Nanobody replacements against a soft coral protein fragment

A phenylalanine following two glycines in a loop is the most distinctive residue of this site, which also includes several acidic side chains and a few arginines. The target is a partial protein sequence from Malacalcyonacea, possibly a single domain, and the binder is a nanobody. All structures and outcomes here were computed, and none was checked by experiment.

Target sequence: MSKGSVIAVMHSVDVLNFTEIFLRLQGPLRSSGTGRVEVFYNGHWGTICDDSWDLNDARVACRQLGYLNAVRALQGGFVPDGSGRIWLDDVACNGNEQRLSTCLHNPWGNHDCRHSEDAGVECLGGNY

Starting nanobody: EVQLVESGGGLVQAGGSLRLSCAASGSIISIYRVGWYRQAPGKQRVVVASIFKDGRTKYSNSVKGRFTISRDNAKNTVYLQMNSLKPEDTAVYYCWLIVGFLTEYWGQGTQVTVSS

Folding the sequences together gives this model.
């Protein structure tokens, strides 16, 4: 009833492409499309550092999450801090990518960040 | 309620320096994060530099080594020292702070113009 996010359904044939990742929103407004973006990689959920995090990056993340577009890219502090791993830093999408992992970024797990810098999004259009 | 007022902008030749100030009307000692954004004509507003609650600073790659953010809690003021200025640094600079979850404040902006 309160769920606002949908991750695309994958079939076994679709999983043969090992560049796929899963995203989720975390935080008290996640059902409304606003929250910290987390990415599932190497068996673990992790966060994204807000270095160079901009609206183009947010657009890719929101569309991958099933929303129509993004309203804002959120810097650390605007959403509650995450914990555990920080997977991505210096994400540099052009805005048209299908998945966040296909944008330019630092190697997975390579960052100079703390969770006070966890990136978020404010998505638009409802996750229908 | 916090109000932020920037000053120190202006016209400067490339290679020159400017120091921006952001005076707050409320206490900023317990803030989560304070910093500076800039917006060049026709472009999106982007973060330039930040100071976090624990005092750690961060800079965008385009300004590392040239800009220094600092604050004076006794004066409720945040500074941005901008050295080795380039024409691409031309923008409106905004002071910005986050007090807590979903609560942020912005200044009115101060114009910085770097002539070649």
């Amino acid at each position: 009833m309160s769920k606002g996010s949908v991750i695309a359904v994958m079939h076994s044939v679709d999983v043969l492409n090992f560049t796929e990742i899963f995203l989720r929103l975390q935080g008290p407004l996640r059902s409304s499309g606003t929250g910290r973006v987390e990415v599932f990689y190497n068996g673990h959920w992790g966060t994204i550092c807000d270095d160079s995090w901009d609206l183009n990056d947010a657009r890719v993340a929101c569309r991958q999450l099933g929303y129509l577009n993004a309203v804002r890219a959120l810097q650390g502090g605007f959403v509650p801090d995450g914990s555990g791993r920080i997977w991505l830093d210096d994400v540099a999408c052009n805005g048209n990518e299908q998945r966040l992992s296909t944008c330019l970024h630092n190697p997975w797990g390579n960052h100079d960040c703390r969770h006070s810098e966890d990136a978020g999004v404010e998505c638009l259009g409802g996750n229908y | 309620e916090v109000q932020l007022v920037e000053s120190g902008g202006g016209l400067v030749q490339a290679g020159g320096s400017l120091r921006l100030s952001c005076a707050a009307s409320g206490s900023i000692i317990s803030i989560y994060r304070v910093g500076w954004y800039r917006q060049a004509p026709g472009k999106q507003r982007v973060v330039v530099a930040s100071i976090f609650k624990d005092g750690r600073t961060k800079y965008s790659n385009s300004v590392k080594g040239r800009f220094t953010i600092s604050r004076d809690n006794a004066k409720n003021t945040v500074y941005l020292q901008m050295n080795s200025l380039k024409p691409e640094d031309t923008a409106v600079y905004y002071c910005w702070l986050i007090v807590g979850f979903l609560t942020e404040y912005w200044g009115q902006g101060t114009q910085v113009t770097v002539s070649s």

Numbering is sequential along each chain, without an antibody numbering scheme. In the starting model, the binder's CDR3 lay against that phenylalanine, target F78, while CDR2 faced target R114, S116 and E117. Every replacement below was in the binder, and each variant was made from and compared with the current lead, the best design up to that point.

1. W96→H was predicted to be harmless, though no improvement, and was not kept. The CDR3 tryptophan had rested against target Q75, whereas histidine made no lasting contact. That contact apparently contributed little.

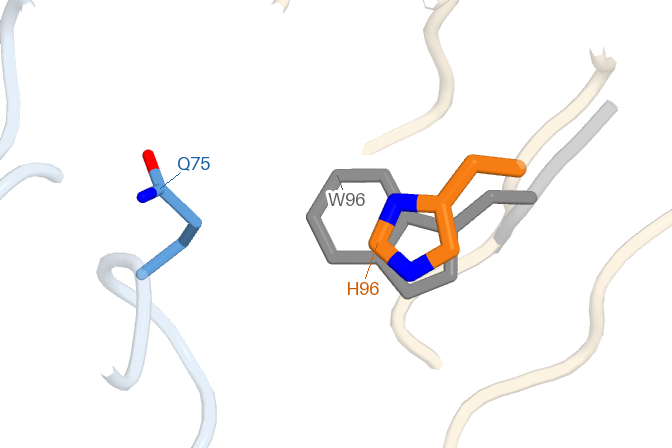
W96→H beside target Q75, with the old side chain gray, the new one orange and target residues blue. Each close-up shows one of several predicted models, with close polar atoms joined by dashes; some don't hold up in repeat predictions, and the text doesn't count them.

2. R33→S weakened the modelled interaction. In CDR1, arginine had formed a salt bridge with target D50 and a hydrogen bond to the backbone of target G76. Serine lacks both the charge and the reach, a likely reason for the loss, although the variant could not be placed reliably.

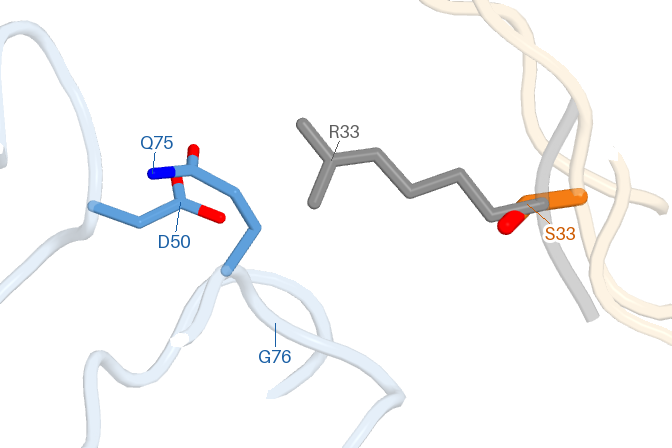
R33→S laid onto the earlier design's pose, with target D50, Q75 and G76.

3. I98→T was predicted to improve binding and became the current lead. Isoleucine in CDR3 had touched target G77 and F78. Threonine stayed against G77 and hydrogen-bonded to its backbone, so a small polar group may suit this glycine-rich stretch. Elsewhere, binder V47 met target Q75, and binder K58 gained a salt bridge with target D50.

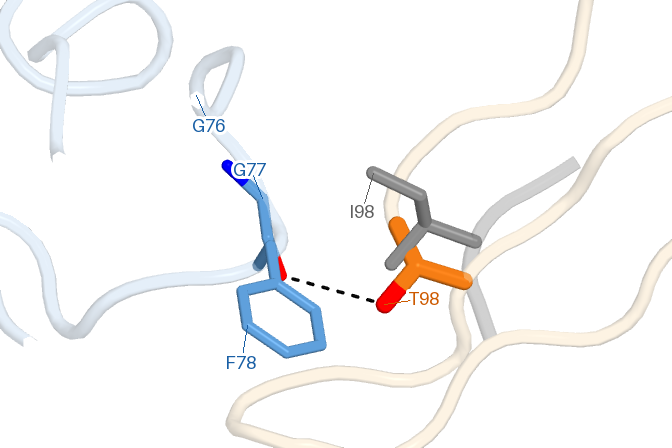
I98→T beside target G76, G77 and F78.

4. I28→T + R56→Y + T98→I + L102→G was predicted to bind worse. Glycine kept the backbone hydrogen bond to target F78 and added one to R72, but lost leucine's packing against L29 and F78. Position 98 gave up its hydrogen bond, Y56 touched only target R114, and position 28 stayed clear of the target. Binder Y32 also lost contacts, so the blame could not be assigned to any one replacement.

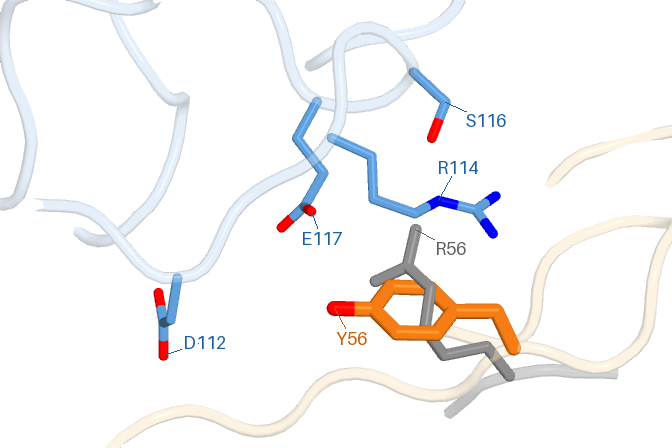
R56→Y with target D112, R114, S116 and E117.

5. With G55→D + R56→Y, the modelled interaction got stronger, and the lead took both CDR2 replacements. R56 had bonded to target S116 and E117 but held its positive charge close to target R114. Tyrosine lay against R114 and E117 without that repulsion, which may have outweighed the lost bonds. D55 made no lasting contact, though its charge could have helped. Binder T98 lost its hydrogen bond in this model.

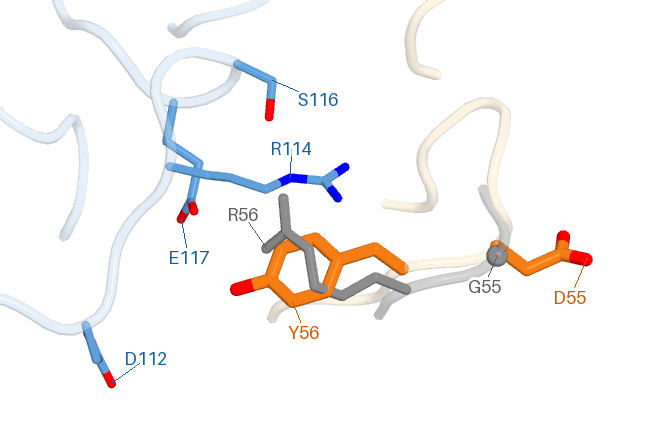
G55→D and R56→Y near target R114, S116 and E117.

6. D54→F + Y56→F was predicted to impair binding severely and left the pose uncertain. Binder D54 had formed a salt bridge with target R114, which phenylalanine cannot do. That seems the likelier cause, but the loss of the Y56 hydroxyl was not tested separately.

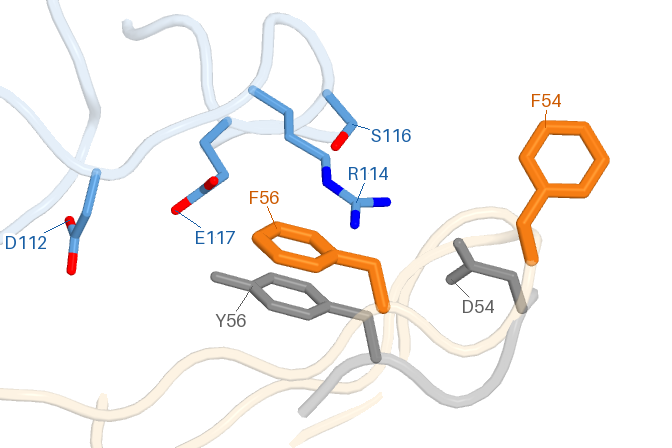
D54→F and Y56→F with target D112, R114, S116 and E117.

7. D55→G + Y56→R + T98→I + T103→L made the modelled interaction much weaker. These restored the starting sequence except for L103, which lost threonine's slight touch on target F78. R56 regained its bonds to target S116 and E117 along with its like-charge approach to R114, and I98 lay against G77 and F78. Undoing the earlier gains probably explains at least part of the drop.

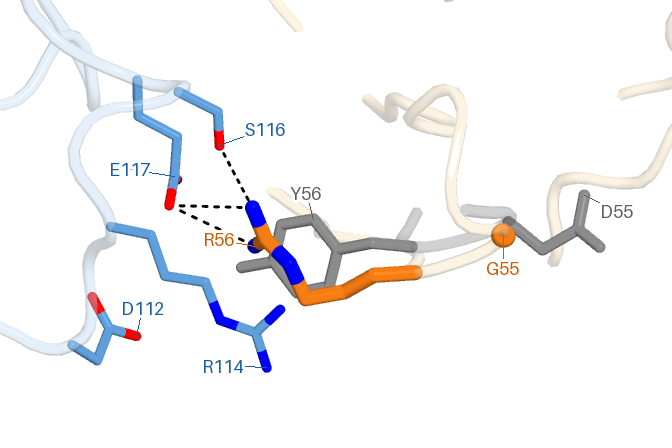
D55→G and Y56→R near target R114, S116 and E117.

8. Y32→F + F101→L + L102→I + T103→Q was predicted to be very harmful, and no dependable pose emerged. Phenylalanine removed the hydroxyl through which Y32 could hydrogen-bond to target D81. L102 had nestled against target L29, F78 and V79, a fit that isoleucine's branching might disturb. F101 and T103 had only grazed the target. The individual effects remained unresolved.

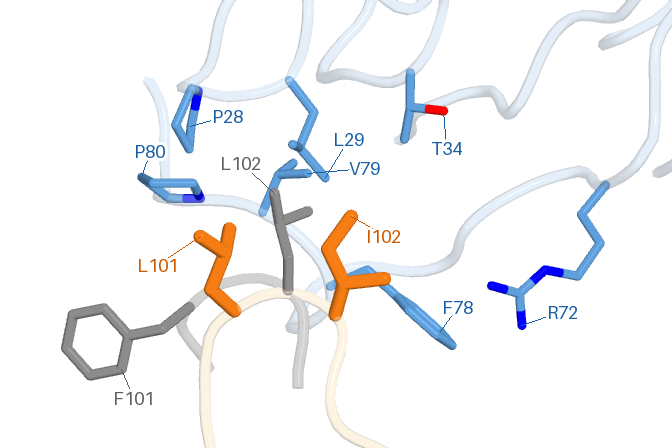
F101→L and L102→I near target P28, L29, F78 and V79.

9. Predicted binding was also far worse with Y56→L + L102→V, whose placement was uncertain. Position 56 lost the ring that had lain against target R114 and E117. Valine was perhaps too short to cover target L29, F78 and V79 as leucine had. Either loss could have been responsible.

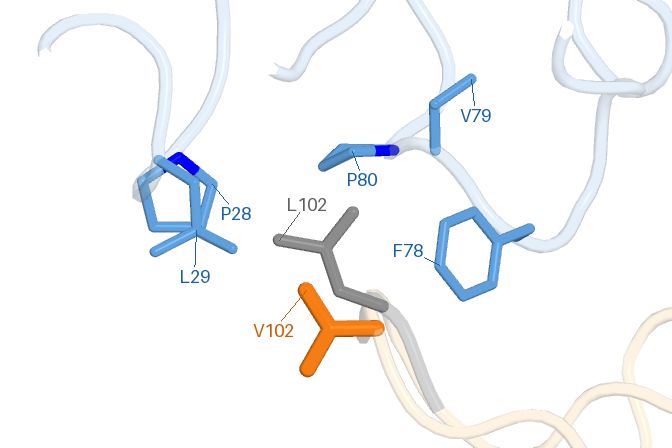
L102→V laid onto the earlier design's pose, with target L29, F78 and V79.

10. Y56→R + L102→R was predicted to weaken binding. R56 recovered its bonds to target S116 and E117, but again brought a positive charge near R114. R102 kept the backbone hydrogen bond and touched target L29, yet lost the packing against F78 and V79. Both arginines were plausibly in unsuitable surroundings.

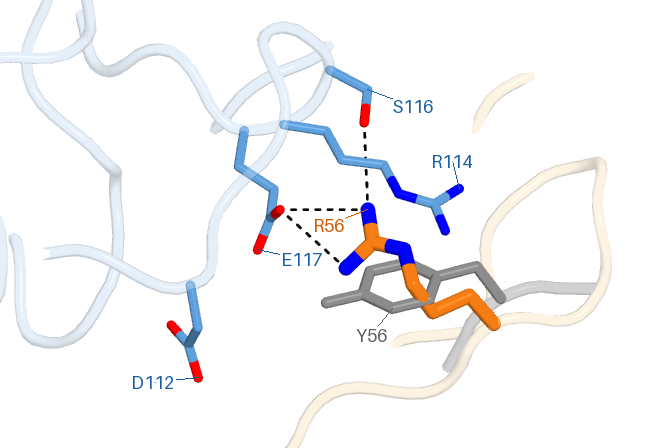
Y56→R with target D112, R114, S116 and E117.

11. Y32→S alone made the modelled interaction far weaker. The CDR1 tyrosine had lain against target G77 and S116 while hydrogen-bonding to D81. The variant's pose was unreliable, but serine's short hydroxyl side chain presumably could not span these separate loops.

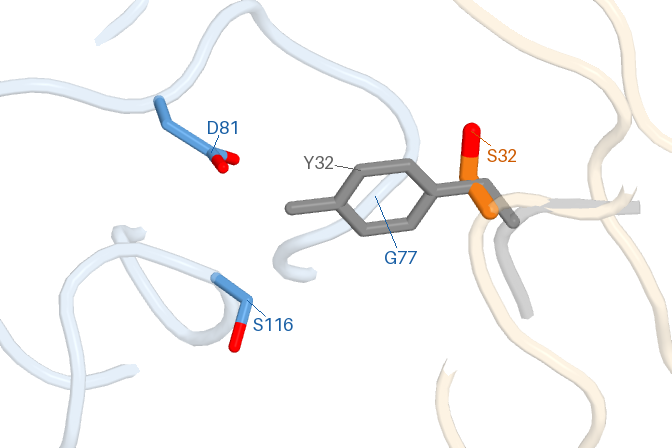
Y32→S with target G77, D81 and S116.

12. I28→D + Y56→R + T98→I + T103→S was predicted to bind much worse, with no trustworthy pose. It gave up the tyrosine against target R114 and E117 and the threonine against G77, both from earlier gains. I28 had made no lasting contact and T103 had only brushed target F78, so contacts said little about their part.

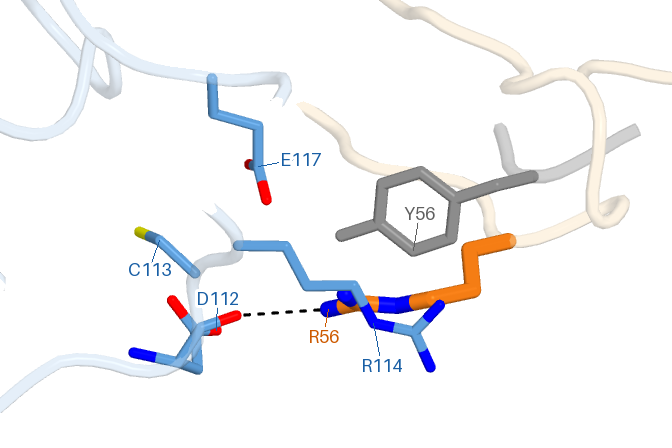
Y56→R with target D112, C113, R114 and E117.

13. F52→Y + L102→R was predicted to be harmful. Tyrosine in CDR2 touched target S116 just as phenylalanine had. R102 again lost the packing against target F78 and V79, making a charge on this greasy patch the likelier culprit, even though binder F101 gained contacts nearby.

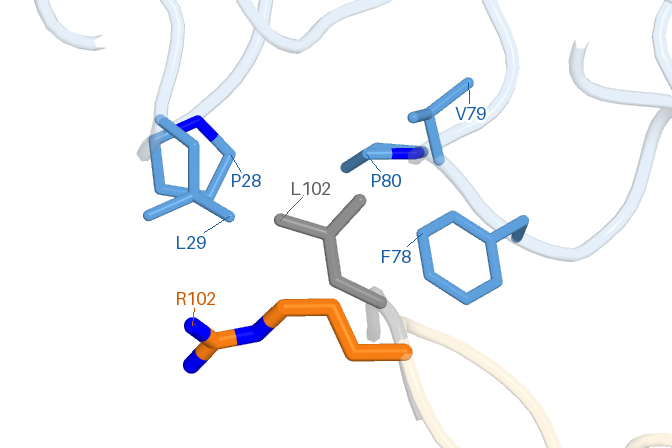
L102→R beside target P28, L29, F78, V79 and P80.

14. L102→Y was predicted to strengthen binding and joined the lead. Tyrosine preserved the backbone hydrogen bond to target F78 and leucine's contacts with L29, F78 and V79, and it also reached P28, T34 and P80. The broad ring apparently covered more of this largely nonpolar surface.

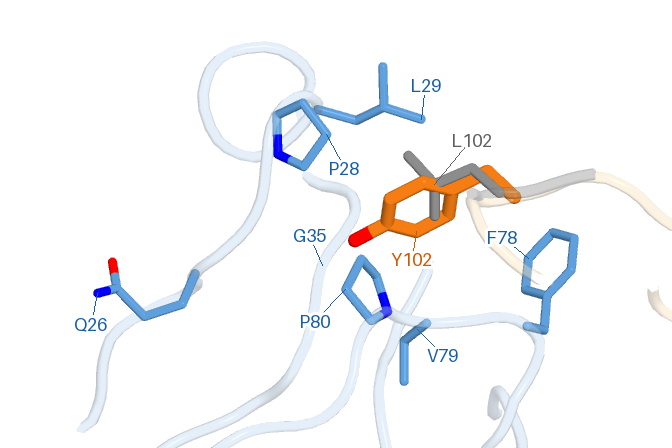
L102→Y with target P28, L29, F78, V79 and P80.

15. I29→S + I31→V + V99→P + T103→V was predicted to be helpful, and all four were carried forward. Positions 29, 31 and 99 had no lasting target contact before or after, and position 103 still only skimmed target F78. Contacts did not explain the gain. A change in loop shape or stiffness was one possibility.

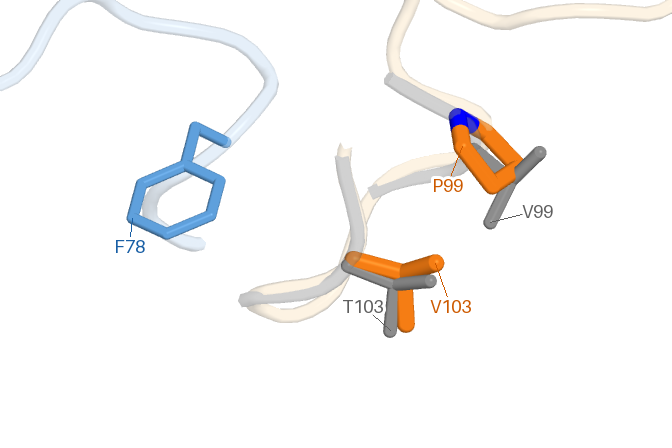
V99→P and T103→V with target F78.

16. Y102→L was predicted to impair binding sharply. Leucine kept the backbone hydrogen bond and packing with target F78, but lost tyrosine's contacts with P28, L29, T34, V79 and P80. Binder T98 also came away from target G77 and F78. This single reversal supported the value of the larger ring.

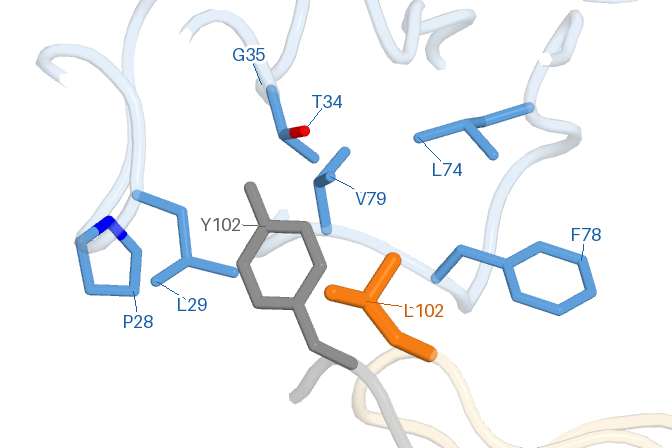
Y102→L with target P28, L29, T34, F78 and V79.

17. With F52→Y + W96→S, the modelled interaction became far weaker and the pose doubtful. F52 had touched target S116, while W96 had only lightly met Q75, G76 and F78. Since Y52 had kept its contact in variant 13 and histidine had been tolerated at 96, serine may have been too small to support the binder's own structure there. Neither replacement was tested alone.

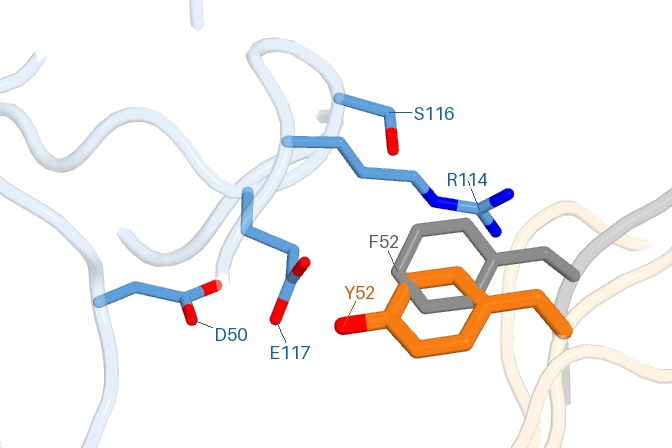
F52→Y with target D50, R114, S116 and E117.

The best design overall was variant 15, carrying I29→S + I31→V + G55→D + R56→Y + I98→T + V99→P + L102→Y + T103→V. It was predicted to bind far better than the starting nanobody, with a confidently modelled interface.

Final nanobody: EVQLVESGGGLVQAGGSLRLSCAASGSISSVYRVGWYRQAPGKQRVVVASIFKDDYTKYSNSVKGRFTISRDNAKNTVYLQMNSLKPEDTAVYYCWLTPGFYVEYWGQGTQVTVSS

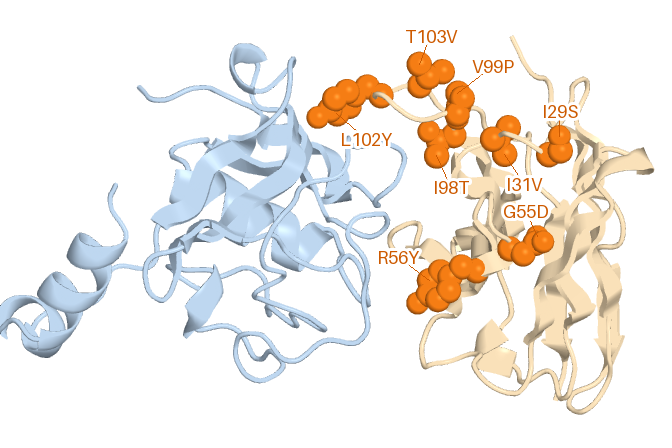
The whole final complex, with the target pale blue, the binder pale orange and side chains that differ from the start as orange spheres.

For this target, the predictions favored tyrosine at binder position 102, covering the patch around target L29, F78 and P80 while its backbone bonded to F78. They also favored Y32 reaching target D81, R33 pairing with target D50, and threonine over isoleucine at 98 beside target G77, each supported by a single replacement. With less certainty, they favored an acid at 54 and an uncharged aromatic at 56, both facing target R114. Binder K58 and E104 formed further salt bridges in the final model, K58 with target D51 and E117 and E104 with target R72, but neither was varied.

The predictions argued against serine at 32 or 33 and against going back to leucine at 102. From combined replacements only, they also discouraged small or positively charged residues at 102, arginine at 56, loss of the acid at 54, and shrinking position 96 as far as serine.